# Replacing residues in a minibinder against a TNase-like protein

The target is a TNase-like domain-containing protein from a Rhodospirillaceae bacterium.

Target sequence: MLIKSLKRLTGLTFIVIQALTLNFISPSGTLASPPKQLKAIFNVLDGGTLLLNGQSFKISDISVPGAKQKCKKGSLPWLCGAAAKKFLQQLVAEKTLKCALYGANNVKCFLNGRDLAVSLITAGWAIPITKKKEYKKAEHKARVNKVGLWAHIKD

Starting binder sequence: NSLYDDDEDDGLPPNSEPYRRKTLRGDYADAFSGMSPERARKFAADQAEFHGPEAREVMLEELEKALAQ

Backbone model:
């Protein structure tokens, strides 16, 4: 198998790229097809789930309170799930979202070019479940500003 | 300081009062963008109880700016 080790510059390797190039070769090696896009005005089911034509779509990379979830402020219960839902509903009402669909029902959505997940984390209504720098920064901002779910947390 | 791994485009410490005010102003300006005055007032009113006093003050200042448009 002399060819594999000696010919990193071989035309066969770049010819394979030529045969697969459809005018979209990326230096980063991105070969995945674009995810399906949705452009719409959505309703909401909870603080992290969008609704369009009876189908639900979960916003990727975040955790939110369930729609009926209660939280505590000291010893006093409050409807944090309902509050998170109201925030998302008010934020997206009558505004077109551009969403990429992943798998059956997961979406990454943008509102006026802003990552909707970042908006929810920054407002204190979502917790990131990934370690992306942008999401960590958004969570830090929400905590230090004491907003959303962080408004009632004792330091 | 790389400990926080934050974007330091303004150089402000992450826990400082100026940093908190700057980031809140931007967030509320973006949230109010494209809202009617009635929707912006309702949004601010509904969110006020989920804001500490400092954050609430900044939100209301940004609301006033948005309504002056």
């Amino acid at each position: 198998m002399l060819i594999k080790s000696l010919k990193r510059l071989t035309g066969l390797t770049f010819i394979v790229i030529q045969a697969l190039t459809l005018n979209f070769i990326s230096p980063s090696g991105t070969l995945a097809s674009p995810p399906k896009q949705l452009k719409a005005i959505f309703n909401v089911l909870d603080g992290g789930t969008l609704l369009l034509n009876g189908q639900s779509f979960k916003i990727s990379d975040i955790s939110v309170p369930g729609a009926k979830q209660k939280c505590k402020k000291g010893s006093l219960p409050w409807l944090c799930g309902a509050a998170a839902k109201k925030f998302l509903q008010q934020l997206v009402a009558e505004k077109t979202l551009k969403c990429a669909l992943y798998g059956a029902n997961n979406v990454k959505c943008f509102l006026n070019g802003r990552d909707l997940a970042v908006s929810l984390i920054t407002a204190g209504w979502a917790i990131p479940i990934t370690k992306k720098k942008e999401y960590k920064k958004a969570e830090h901002k929400a905590r230090v500003n004491k907003v959303g779910l962080w408004a009632h947390i004792k330091d | 300081n790389s400990l926080y791994d934050d974007d330091e485009d303004d150089g402000l410490p992450p826990n400082s009062e100026p940093y908190r005010r700057k980031t809140l102003r931007g967030d509320y300006a973006d949230a109010f963008s494209g809202m009617s005055p009635e929707r912006a007032r309702k949004f601010a009113a509904d969110q006020a109880e989920f804001h500490g006093p400092e954050a609430r003050e900044v939100m209301l200042e940004e609301l006033e700016k948005a309504l002056a448009q």

All structures and binding effects here are computed predictions, not experimental measurements.

## K42→I

Problem: Our template, the best design so far, is initially the starting binder. Its K42, in helix 2, only grazes target Q90. How would you characterise the impact of K42→I on the bound state?

Solution: The modelled bound state is greatly destabilised, so we keep lysine. I42 still grazes Q90, while binder T23 loses its hydrogen bond to target N145. The local contacts do not explain so large an effect.

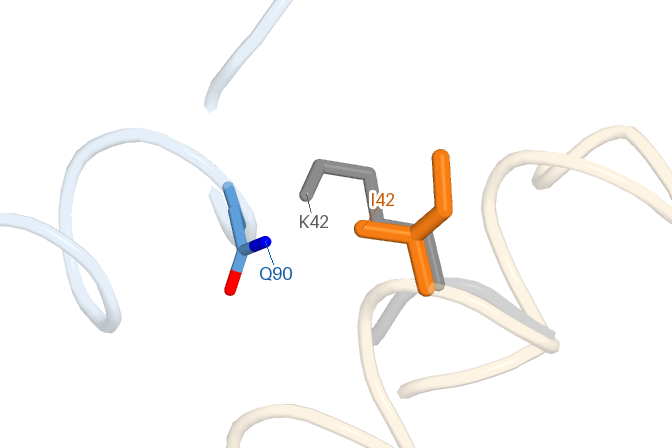
K42→I beside target Q90, with the old side chain gray, the new one orange and target residues blue. Dashes in these pictures mark polar contacts in a single prediction; some don't hold up in repeat predictions, and the text doesn't count them.

## M35→S/F43→A/F50→I

Problem: Binder loop residue M35 brushes target Q90 and K95, and F43 in helix 2 rests on target F87 and Q90. Binder F50, in a loop, lies against target W78, A83 and W125. Is M35→S/F43→A/F50→I neutral for binding?

Solution: No, it is predicted to be highly detrimental, and the template stands. No reliable bound arrangement emerges. Removing two aromatic rings probably costs packing, though we cannot apportion the blame.

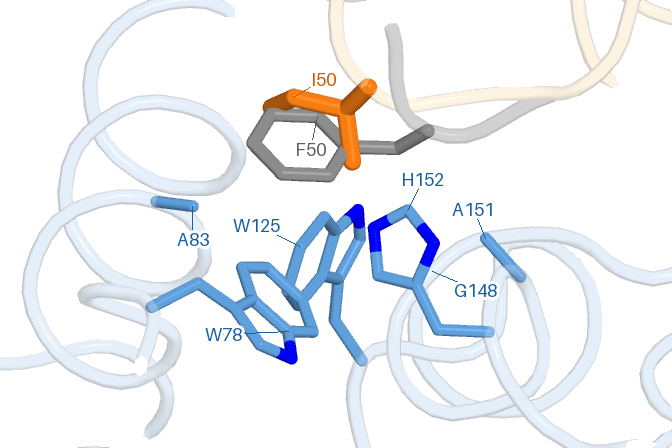
F50→I among target W78, A83 and W125.

## D5→F/R39→K/Q47→E

Problem: Binder loop residue D5 has no lasting contact. In helix 2, R39 hydrogen-bonds to the backbone of target A93, while Q47 touches target F87 and hydrogen-bonds to W125. What would you expect from D5→F/R39→K/Q47→E?

Solution: Expect much weaker binding, so we discard the mutant. It cannot be placed on the target with confidence. Disturbed hydrogen bonds are one possible cause.

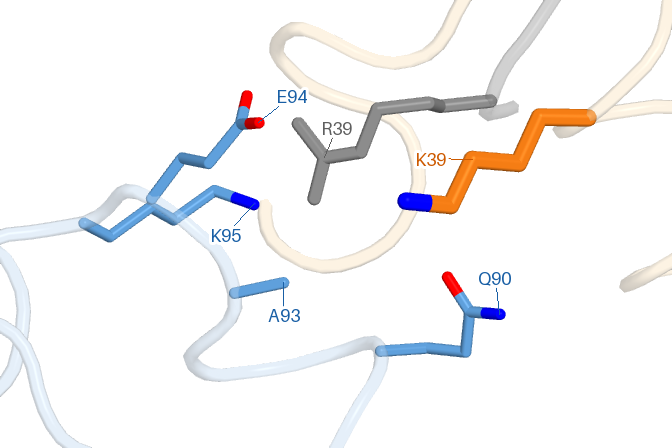
R39→K near target Q90, A93, E94 and K95.

## G52→K

Problem: Binder loop residue G52 shares a backbone hydrogen bond with target K146. Would you label G52→K a gain, a loss or neutral?

Solution: A large predicted loss, and glycine stays. The mutant finds no convincing position. A long, positive side chain may be hard to accommodate in this loop, beside a target lysine.

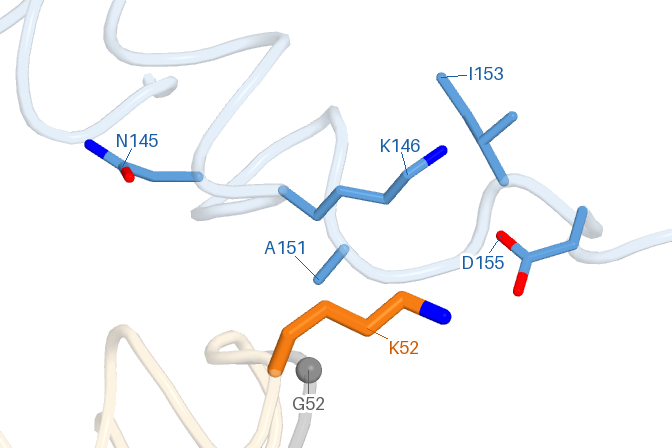
G52→K near target N145, K146 and A151.

## F50→L

Problem: Binder F50 sets its ring against target W78, A83 and W125, and its backbone bonds to target G148. Is F50→L alone an upgrade or a downgrade?

Solution: A steep predicted downgrade, so we keep phenylalanine. No dependable complex emerges. Leucine is hydrophobic too, which suggests that the tryptophans need a larger, flatter partner.

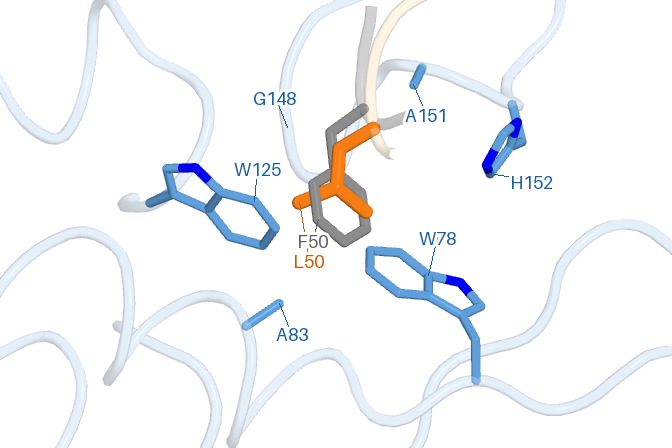
F50→L among target W78, A83, W125 and G148.

## D27→L

Problem: Binder D27, in helix 1, forms a salt bridge with target R114 and touches T122. What does D27→L do to the bound state?

Solution: The computed bound state is stabilised, and this mutant becomes the template. L27 settles against target T122 and A123, and binder N15 now touches target V144. Covering this small patch with a nonpolar side chain apparently outweighs losing the salt bridge, along with the hydrogen bonds from binder T23 and G52.

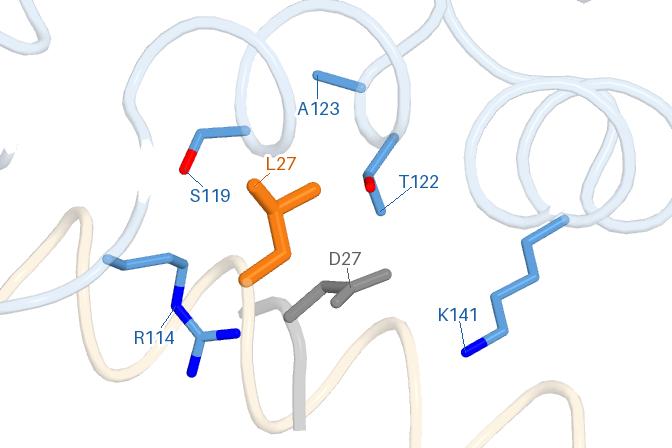
D27→L with target R114, S119, T122 and A123.

## G52→S

Problem: In the new template, binder G52 only skims target K146. Is G52→S neutral as far as binding goes?

Solution: No, it is predicted to be beneficial, and we carry it forward. S52 leans on target K146, restores the backbone hydrogen bond with it, and bonds to the backbone of target N145. Serine seems small enough to fit where lysine does not, while offering a hydroxyl that glycine lacks.

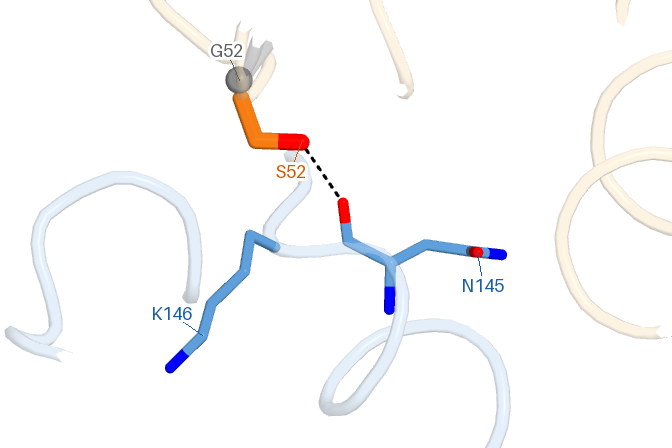
G52→S beside target N145 and K146.

## G26→N/H51→I

Problem: Binder G26, in helix 1, scarcely reaches target R114, and binder loop residue H51 rests on target V147. What would you expect from G26→N/H51→I?

Solution: Expect stronger binding, and both replacements join the template. N26 makes no lasting contact, I51 stays on V147, and binder R39 loses some contact with target Q90 and A93. Isoleucine may suit the nonpolar valine better, or replacing glycine may steady the helix; this mutant cannot separate the two.

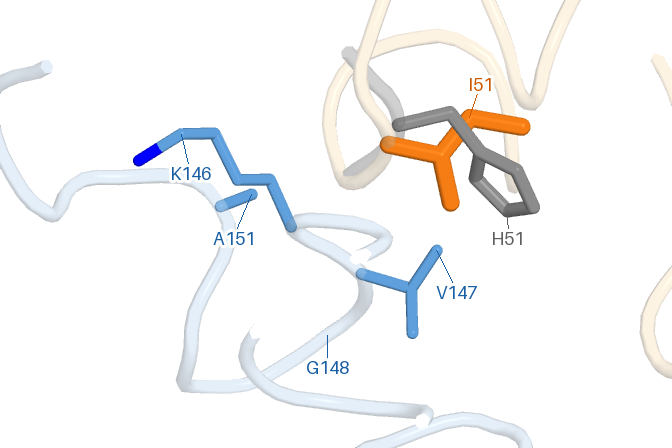
H51→I beside target K146, V147 and A151.

## L27→I

Problem: Binder L27 now covers target S119, T122 and A123. Is L27→I a gain, a loss or neutral?

Solution: A large computed loss, so leucine remains. I27 keeps T122 and A123 but loses S119. Branching nearer the backbone probably fits the patch less well, and it is generally less favorable in a helix.

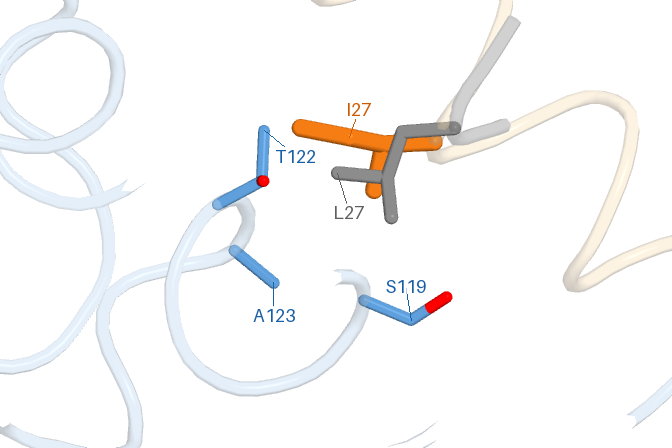
L27→I against target S119, T122 and A123.

## R39→Q/F50→Y/S52→N

Problem: Binder R39 bonds to target A93 and forms a salt bridge with E94. Binder F50 meets the target's tryptophans, and S52 holds the backbone of target N145 and K146. Is R39→Q/F50→Y/S52→N an upgrade or a downgrade?

Solution: A severe predicted downgrade, which we set aside. The binder shifts on the target. Q39 makes only a hydrogen bond to E94, N52 loses the K146 bond, and Y50 keeps phenylalanine's contacts. The lost polar links may matter, but tyrosine is not thereby cleared.

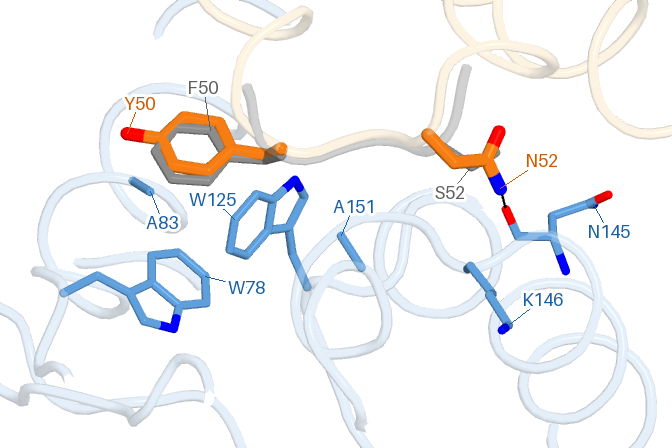
F50→Y and S52→N with target W78, W125, N145 and K146.

## L27→D/S52→G

Problem: Binder L27 covers target S119, T122 and A123, while binder S52 bonds to target N145 and K146. How does restoring the starting residues with L27→D/S52→G affect the bound state?

Solution: The modelled bound state is strongly destabilised, and the template holds. D27 regains its salt bridge with target R114 but leaves S119 and A123, G52 loses serine's hydrogen bonds, and binder D30 stops packing against R114. This agrees with the earlier single replacements.

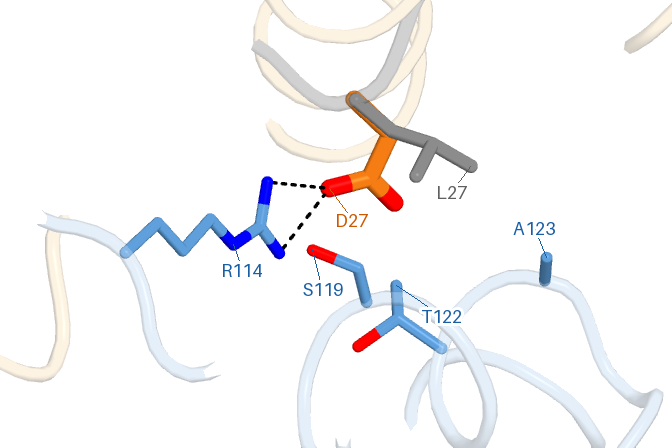
L27→D with target R114, S119, T122 and A123.

## N15→D/L27→A

Problem: Binder loop residue N15 hydrogen-bonds to target H140, and binder L27 sits on the patch around target T122. Is N15→D/L27→A a neutral change?

Solution: No, it is computed to be very detrimental, and neither replacement is kept. The mutant's placement is uncertain. Alanine is probably too short to cover the patch, although the new charge at 15 may also contribute.

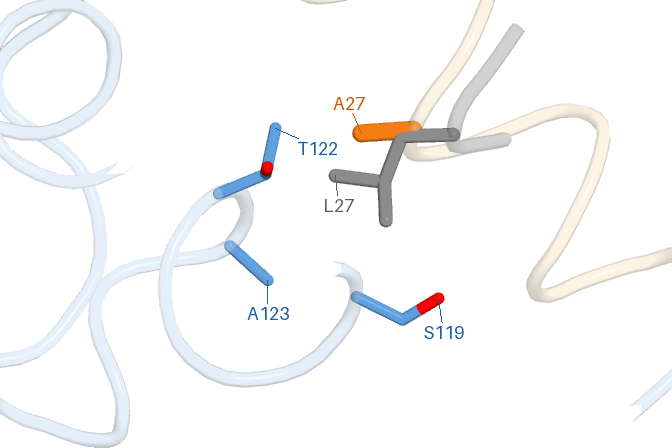
L27→A near target S119, T122 and A123.

## N15→F/D30→L/Q47→N

Problem: Binder N15 bonds to target H140, and D30 in helix 1 forms a salt bridge with target R114. Binder Q47 touches target F87 and bonds to W125. What would you expect from N15→F/D30→L/Q47→N?

Solution: Expect stronger binding, making this the template. F15 lies against target H140 and K141. L30 meets target L111, N112 and R114, and its backbone bonds to K95. N47 keeps F87 but loses the W125 bond. Broader nonpolar packing plausibly repays the lost polar contacts, though no single replacement can claim the credit.

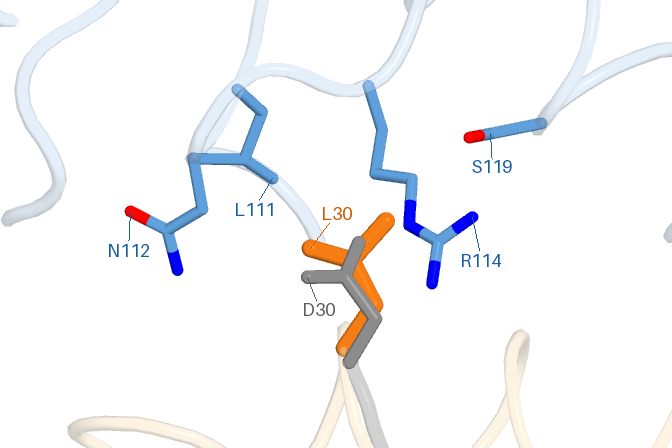
D30→L among target L111, N112 and R114.

## L27→F/S33→K/R39→Y

Problem: Binder L27 covers the patch around target T122, the backbone of loop residue S33 bonds to target K95, and R39 pairs with target E94. Would you label L27→F/S33→K/R39→Y a gain, a loss or neutral?

Solution: A large predicted loss, so the template is unchanged. F27 additionally reaches target F87, K33 keeps the backbone bond, and Y39 trades its salt bridge for contact with target Q90 and A93. Binder D46 gains a salt bridge with target K86, but binder L30 loses target K95, L111 and N112. The bulkier ring may lever helix 1 away, or K33 may repel K95.

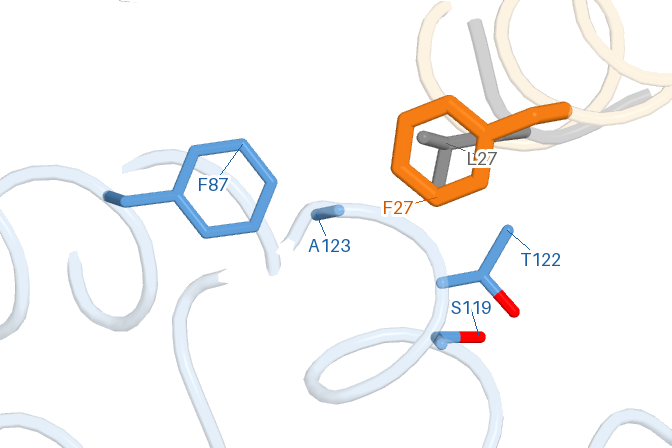
L27→F with target F87, S119, T122 and A123.

## L24→A/F50→A/I51→T

Problem: Binder L24, in helix 1, touches target N145. Binder F50 meets target W78, A83 and W125, and I51 rests on target V147. Is L24→A/F50→A/I51→T an upgrade or a downgrade?

Solution: A major predicted downgrade, and we drop it. A50 keeps W125 and the backbone bond to target G148 but loses W78 and A83. A24 and T51 hardly reach the target, and binder L27 loses target T122. The smaller side chains probably leave the interface underfilled.

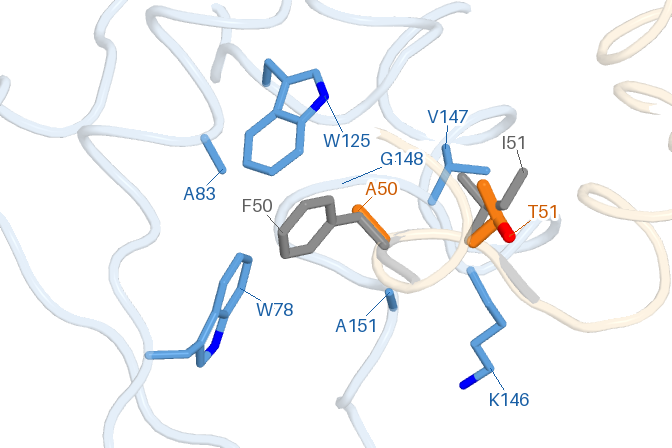
F50→A and I51→T with target W78, A83, W125 and V147.

## L24→A/F50→L

Problem: Again binder L24 touches target N145, and F50 meets the target's tryptophans. How would you characterise the impact of L24→A/F50→L on the bound state?

Solution: It is greatly destabilised in the prediction, and the template stays. No trustworthy bound arrangement appears. This echoes F50→L alone, suggesting that the ring still matters, though A24 may add to the damage.

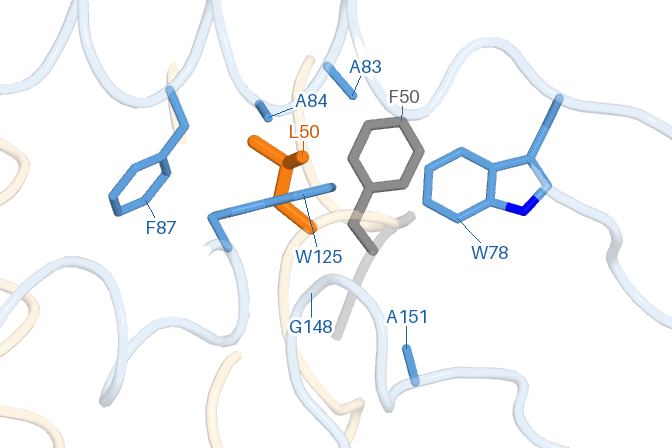
F50→L, with the mutant laid onto the template's pose, near target W78, A83, F87 and W125.

## F15→E

Problem: Binder F15 lies against target H140 and K141. Is F15→E neutral for binding?

Solution: Yes, it is predicted to be about neutral, and the template keeps phenylalanine. E15 hydrogen-bonds to H140 and touches both it and target V144. These contacts may compensate for the ring, so an aromatic residue seems optional here.

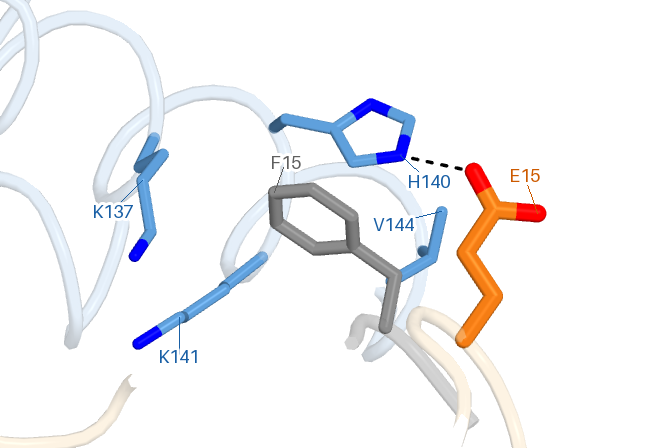
F15→E near target K137, H140, K141 and V144.

## The final design and what the target wants

The best design carries N15→F/G26→N/D27→L/D30→L/Q47→N/H51→I/G52→S and is predicted to bind far better than the start.

Final binder sequence: NSLYDDDEDDGLPPFSEPYRRKTLRNLYALAFSGMSPERARKFAADNAEFISPEAREVMLEELEKALAQ

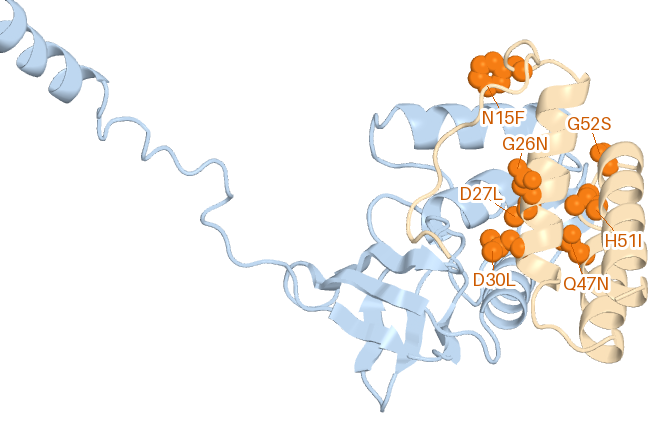
The whole final complex, with the target pale blue, the binder pale orange and side chains that differ from the start as orange spheres.

The predictions favor three binder residues most clearly, each tested singly: phenylalanine at 50 against target W78, A83 and W125; leucine at 27 across target S119, T122 and A123; and a small, hydrogen-bonding serine at 52 beside the backbone of target N145 and K146.

They also favor leucine at 30 near target L111 and isoleucine at 51 on target V147, although both arrive with other replacements. Binder F43 on target F87 and binder R39 opposite target E94 seem worth keeping, on similarly mixed evidence. Position 15 accepts either phenylalanine or glutamate.

The predictions argue against removing the ring at 50, placing aspartate or isoleucine at 27, putting lysine at 52, or making K42→I. This target appears to reward nonpolar side chains of the fitting size and shape, supported by hydrogen bonds to its backbone.